The target is tartronate semialdehyde reductase from Pseudomonadota.

Target sequence: MKLGFIGLGIMGSPMAINLARAGHQLHVTTIGPVADELLSLGAVNVETARQVTEFADIIFIMVPDTPQVEEVLFGEHGCAKTSLQGKTIVDMSSISPIETKRFAQRVNEMGADYLDAPVSGGRNRGA

Starting binder sequence: MSAAERRRLAKRALVRIDIKQFEFEQEVEDFLENEPLSDEDRRSFARQAEAIADALKSVVKGDLPDDELLREFEEVEKRIDALKEKIKKYKEEN

Co-folded model of the target and the binder:
Amino acid sequence: MKLGFIGLGIMGSPMAINLARAGHQLHVTTIGPVADELLSLGAVNVETARQVTEFADIIFIMVPDTPQVEEVLFGEHGCAKTSLQGKTIVDMSSISPIETKRFAQRVNEMGADYLDAPVSGGRNRGA
Amino acid sequence: MSAAERRRLAKRALVRIDIKQFEFEQEVEDFLENEPLSDEDRRSFARQAEAIADALKSVVKGDLPDDELLREFEEVEKRIDALKEKIKKYKEEN
Repeated sequence: MKLGFIGLGIMGSPMAINLARAGHQLHVTTIGPVADELLSLGAVNVETARQVTEFADIIFIMVPDTPQVEEVLFGEHGCAKTSLQGKTIVDMSSISPIETKRFAQRVNEMGADYLDAPVSGGRNRGA
Repeated sequence: MSAAERRRLAKRALVRIDIKQFEFEQEVEDFLENEPLSDEDRRSFARQAEAIADALKSVVKGDLPDDELLREFEEVEKRIDALKEKIKKYKEEN
């Protein structure tokens, strides 16, 4: 599948690598470096969430908090700056439940599915 | 079921499996690091976890039709759940 992954921190990077190891084509963006293994598996590092969204059918978001999710979705270079029709947004970030509902409603109005899929690990590696 | 709905379910299954794989890998790592296991038991659980990871990679690598993909994801989910149960029972007996 054509996949997007936004946010490659401690939890996001291993999850993106798992998808790339499975043979999915990834376009990725993150603050900071992209893991060498991910690039060697053929992932394409792009500058913006919009560019990730232009490529992908499913866009994974794994960023620290509510303000970062909002910027990724709706900011100047965000996912919503290109067509969302028929796409799936997967919000794996740990954010406010009230804001999650608001983001989901806006994304749904733009023609995409919004999945709130927080990751349960109980681990704080690198925290 | 329409082709569009089947595609939607396949996307959701991929998301579910990726999260479940990550959470499972964290659980296995924690178990192997923190449980007083013999070297033999540690290697046995690690091999079982690796076999599941290989099965996931094999399933999602191919160009399977969406309904076949959904079935294959469901089968791997069962294997994940089975190994998680073995770990739980091991911890309860020790």

None of these binders has been made or tested; all structures and outcomes are computed predictions.

## Variant 1

Q: Are the mutations E25P and E29M together favourable or unfavourable for the starting binder?

A: Strongly unfavourable for predicted binding. Originally, binder E25 hydrogen-bonds to target N18 and binder E29 grazes target R123; the variant cannot be placed reliably. Proline cannot make that bond and probably distorts helix 1. The starting binder remains the current lead.

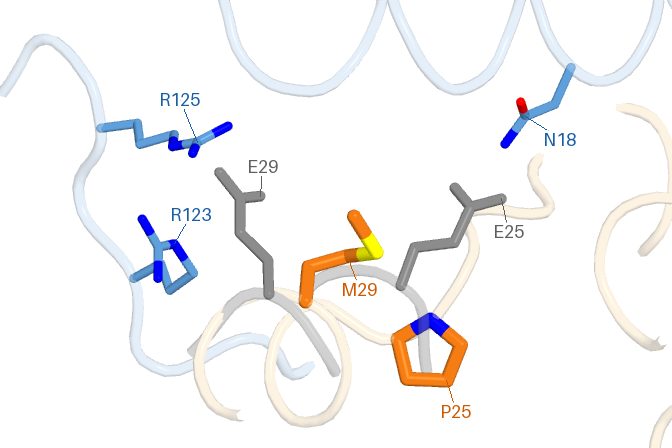
E25P and E29M overlaid on the earlier pose near target N18, R123 and R125, with old side chains gray, new ones orange and target residues blue. Throughout, dashed lines are the polar contacts of just the one model drawn; some don't hold up in repeat predictions, and the text doesn't count them.

## Variant 2

Q: Which better describes the V60A variant: stronger than the current lead, or weaker?

A: Much weaker, by prediction. V60, on binder helix 2, rests against target A22, and with alanine no convincing binding arrangement emerges. Valine's extra bulk probably supplies important hydrophobic packing.

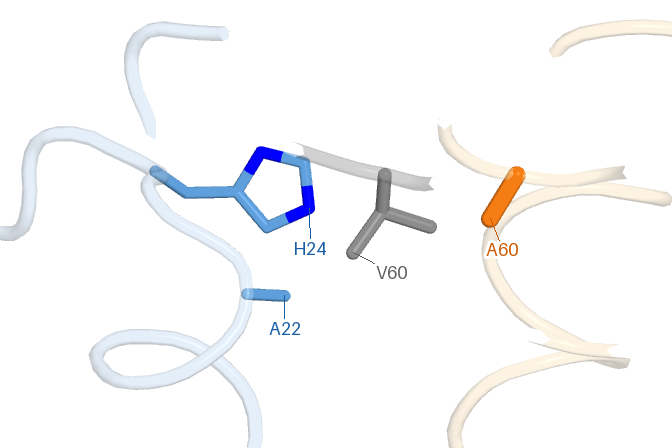
V60A beside target A22 and H24.

## Variant 3

Q: Relative to the current lead, is the R12P, Q26F variant tighter or looser?

A: It is predicted to be far looser. Binder R12 and Q26 lie against target L115 and R123 respectively, but the variant's placement is uncertain. Proline may disrupt helix 1, though phenylalanine could also contribute.

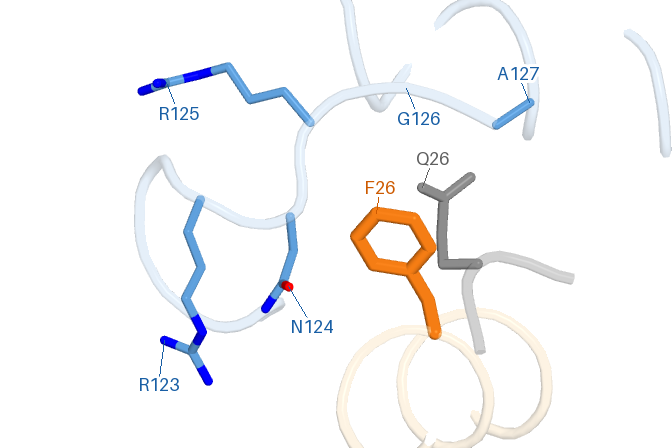
Q26F beside target R123, N124 and R125.

## Variant 4

Q: Is the L14S, E23F variant an improvement over the current lead?

A: No, a predicted step backward, with no dependable docking. Binder L14 nestles against target M1, L3 and H24, while binder E23 meets target V119 and hydrogen-bonds to the target's S120 backbone. Small, polar serine probably sacrifices packing, and phenylalanine's side chain cannot supply that bond.

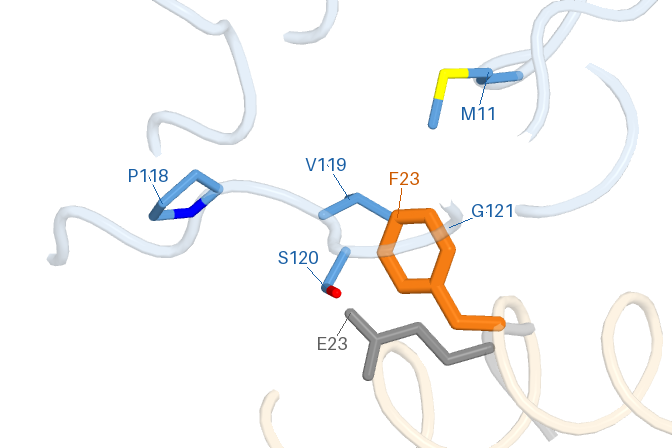
E23F overlaid on the earlier pose near target V119, S120 and G121.

## Variant 5

Q: Is E29I favourable or unfavourable for binding?

A: Neither; the prediction looks neutral. Binder E29 only brushes target R123, and isoleucine makes no lasting contact, so little seems to be at stake.

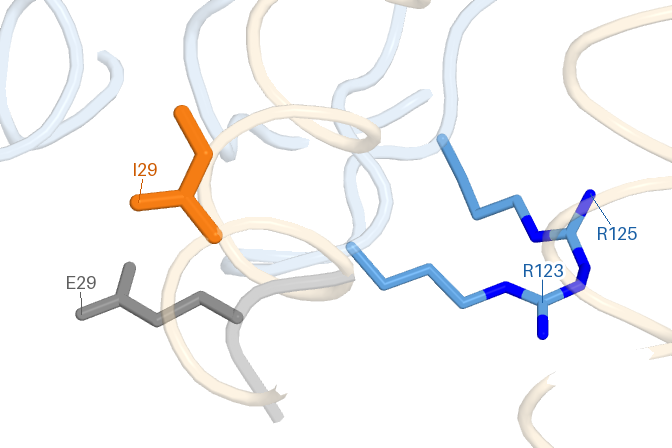
E29I near target R123 and R125.

## Variant 6

Q: Does E29D make a stronger binder than the current lead, or a weaker one?

A: Neither; modelled binding is equivalent. The shorter aspartate has no consistent target partner, and binder Q26 also loses its packing against target R123. That target residue apparently contributes little.

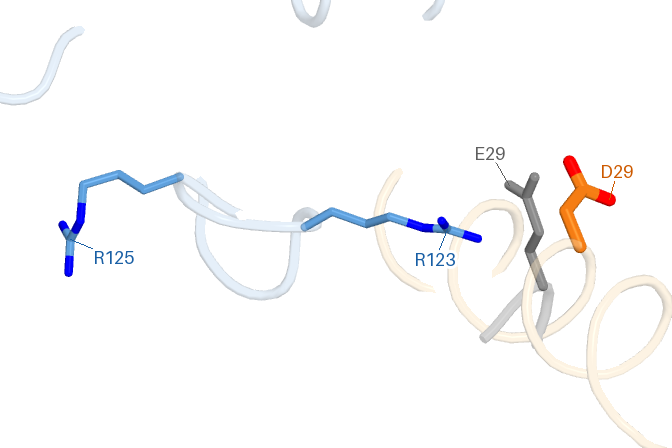
E29D near target R123 and R125.

## Variant 7

Q: Is the K91E variant tighter or looser than the current lead?

A: Far tighter in prediction, and it becomes the current lead. Neither lysine nor glutamate at this helix 3 position steadily touches the target, so direct contacts do not explain the gain. Elsewhere, binder K11 gains a hydrogen bond to target T88, and binder L14 and V15 reach target I58. Binder I19, Q21 and F22 lose packing against target A117, N18 and M11 respectively. The charge reversal may act indirectly on how helix 1 sits.

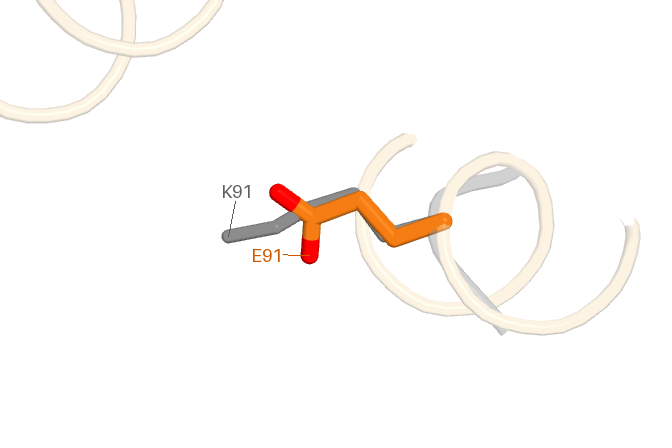
K91E with the old binder overlaid on the new pose and no target residue close enough to draw.

## Variant 8

Q: Do F22M and Q26L together improve on the current lead?

A: No, predicted binding weakens. Binder F22 spans target P14, M15, N18 and V119, whereas methionine meets target M15 and L19. Leucine replaces a disengaged glutamine but only skims target P14 and R125. Losing the broad aromatic ring is a plausible cause.

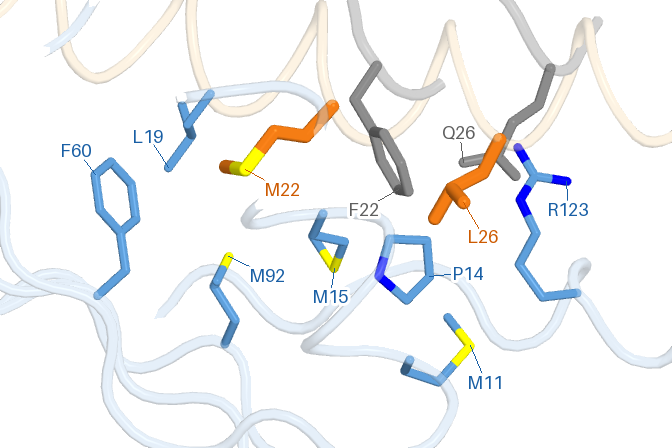
F22M and Q26L near target P14, M15 and L19.

## Variant 9

Q: Is combining R8K with F24L favourable or unfavourable?

A: Favourable for predicted binding, and both join the current lead. Binder R8's salt bridge with target D113 becomes a packing contact from lysine, which keeps a positive charge near the acid. Binder position 24 stays off the interface. The contacts offer no clear reason for the gain.

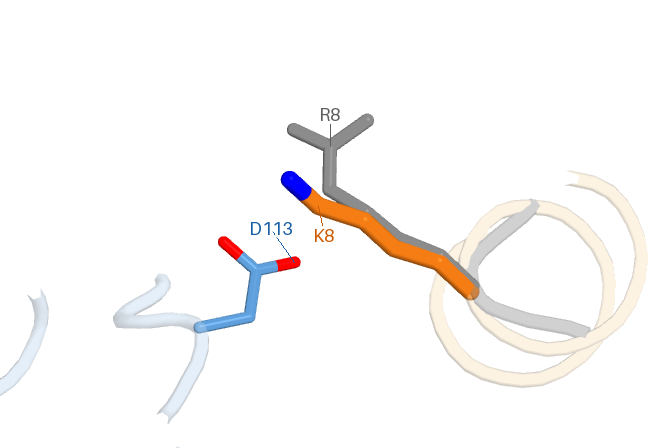
R8K beside target D113.

## Variant 10

Q: Which describes the E27D variant: stronger than the current lead, or weaker?

A: Neither; computed binding is similar, so the mutation is not kept. Binder E27, on helix 1, has no regular partner, and aspartate keeps the charge while merely grazing target G122.

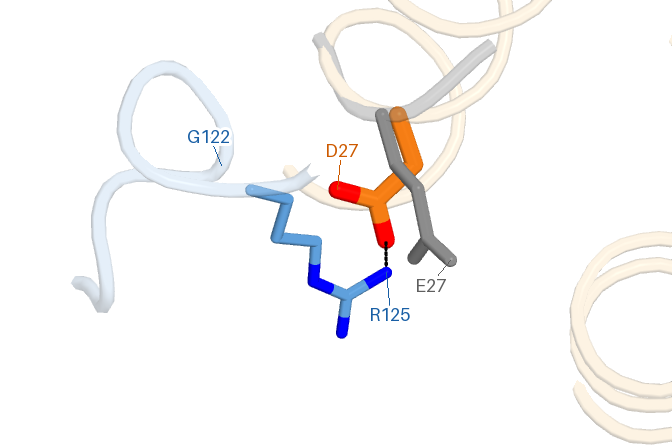
E27D near target G122 and R125.

## Variant 11

Q: With R7Y, K11M, R12D and E23Y, is binding tighter or looser?

A: Much looser, as modelled, with no reliable placement. In the current lead, binder K11 hydrogen-bonds to target T88 and the G86 backbone, and binder R12 forms a salt bridge with target D113. Methionine cannot donate those bonds, and aspartate probably repels target D113. The tyrosines may also disturb binder R7's contact with target M1 and binder E23's with target V119 and S120.

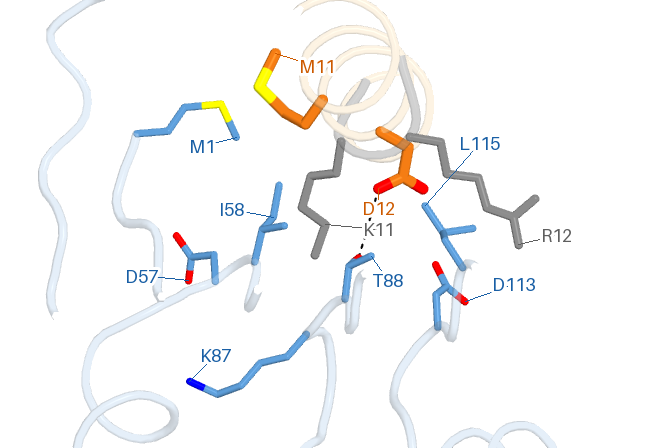
K11M and R12D near target I58, T88, D113 and L115.

## Variant 12

Q: Is the R7K, Q26M, F31L, K84Q variant an improvement?

A: Yes, a predicted improvement, and it becomes the current lead. Binder M26 settles against target M11, where glutamine had no steady partner, and binder L56 gains packing against target A22. Binder position 7 lets go of target M1, while positions 31 and 84 remain off the interface. The hydrophobic pairing of methionines may help, but no variant isolates it.

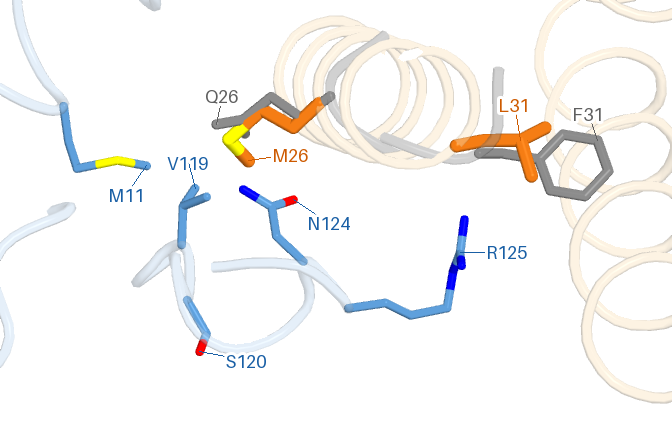
Q26M and F31L with target M11, V119 and S120.

## Variant 13

Q: Are E27D and K88E together favourable or unfavourable?

A: Neither; they look neutral in prediction and are not kept. Binder position 27 goes from no steady contact to brushing target R123, and position 88 stays disengaged. Reversing a charge on helix 3 evidently does not always help.

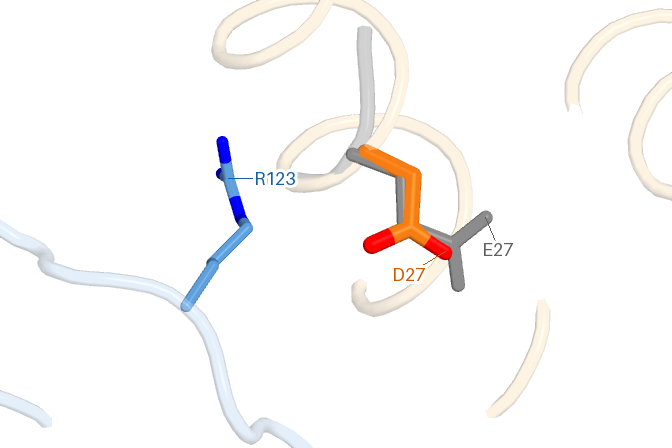
E27D near target R123.

## Variant 14

Q: Do Q21E and K61E give a stronger binder or a weaker one?

A: Neither; expected affinity is about the same, and the current lead stands. Glutamate at binder position 21 preserves the hydrogen bond to target N18, and position 61 only skims target G23 either way. Binder L56 loses its packing against target A22 without an evident net cost.

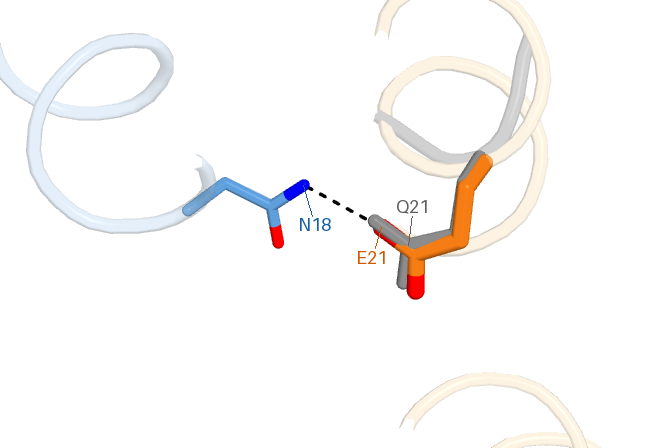
Q21E beside target N18.

## Variant 15

Q: Is the D18E, E23D, L56H, K57Q variant tighter or looser than the current lead?

A: Looser, by prediction. Binder position 18 keeps its hydrogen bond to target H24 but loses packing there. Binder D23 and H56 only graze target V119 and A22 respectively, where their predecessors pack. Binder Q57 adds a hydrogen bond to the target's R21 backbone, but binder K11 and Q21 lose theirs to target T88 and N18. The losses together probably outweigh that gain.

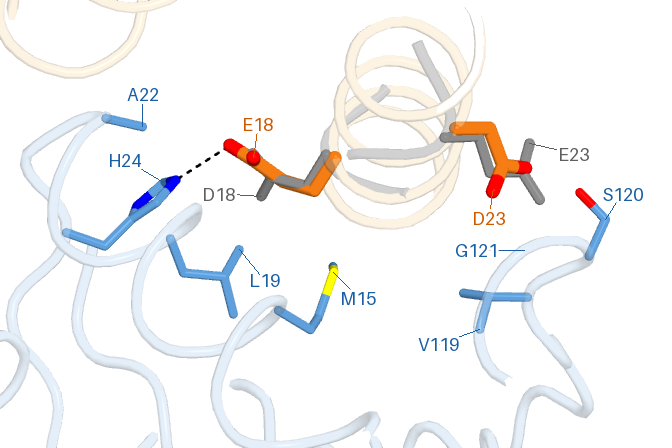
D18E and E23D near target L19, H24, V119 and S120.

## Variant 16

Q: Do V15I, D18W, V60S and E91D improve on the current lead?

A: No, they are a predicted step backward. Binder W18 gains packing against target M1, L3 and F60 but loses aspartate's hydrogen bond to target H24. Binder position 15 loses target F60, and binder S60 only brushes target H24, where valine packs. Binder K11 also loses its bond to target G86, while binder position 91 stays disengaged. The bulky tryptophan may unsettle its neighbours, though losing binder V60 could matter as much.

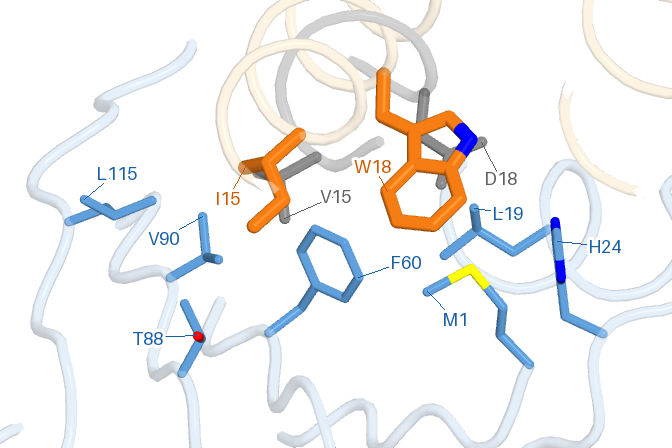
D18W and V15I near target L19, H24, F60 and V90.

## The final design

Variant 12 is the best overall, with far better predicted binding than the start. It carries R7K, R8K, F24L, Q26M, F31L, K84Q and K91E.

Final sequence: MSAAERKKLAKRALVRIDIKQFELEMEVEDLLENEPLSDEDRRSFARQAEAIADALKSVVKGDLPDDELLREFEEVEKRIDALQEKIKKYEEEN

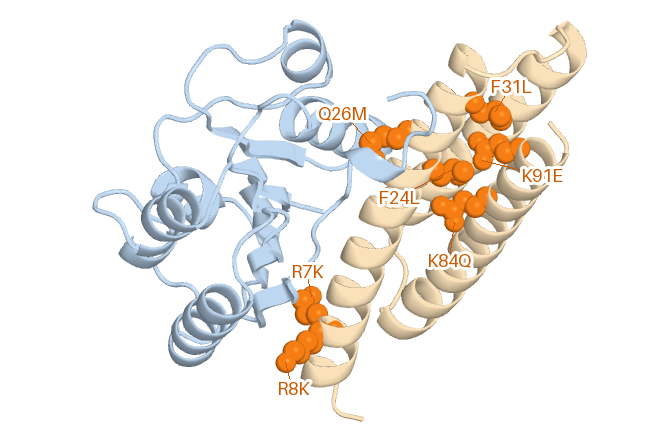
The final complex, with the target pale blue, the binder pale orange and side chains that differ from the start as orange spheres.

The predictions favour a binder whose helix 1 presents a hydrophobic face: L14 against target M1 and H24, V15 against target I58, F60, V90 and L115, I19 against target M92, aromatic F22 against target P14, M15 and V119, and M26 against target M11. On binder helix 2, they favour valine at position 60, beside target G23 and H24.

Around this face, they favour positive side chains at binder positions 8 and 12 near target D113, and hydrogen-bonding ones at 11, 18 and 21 for target T88, H24 and N18 respectively. Glutamate at binder position 91 brings the largest predicted gain without steady target contact, while positions 27 and 29 tolerate the mutations tried alone.

The predictions argue against shrinking binder V60. With less certainty, because these mutations come in combinations, they also argue against prolines in helix 1, an acid at binder position 12, and replacing binder K11, L14, D18, F22 or E23.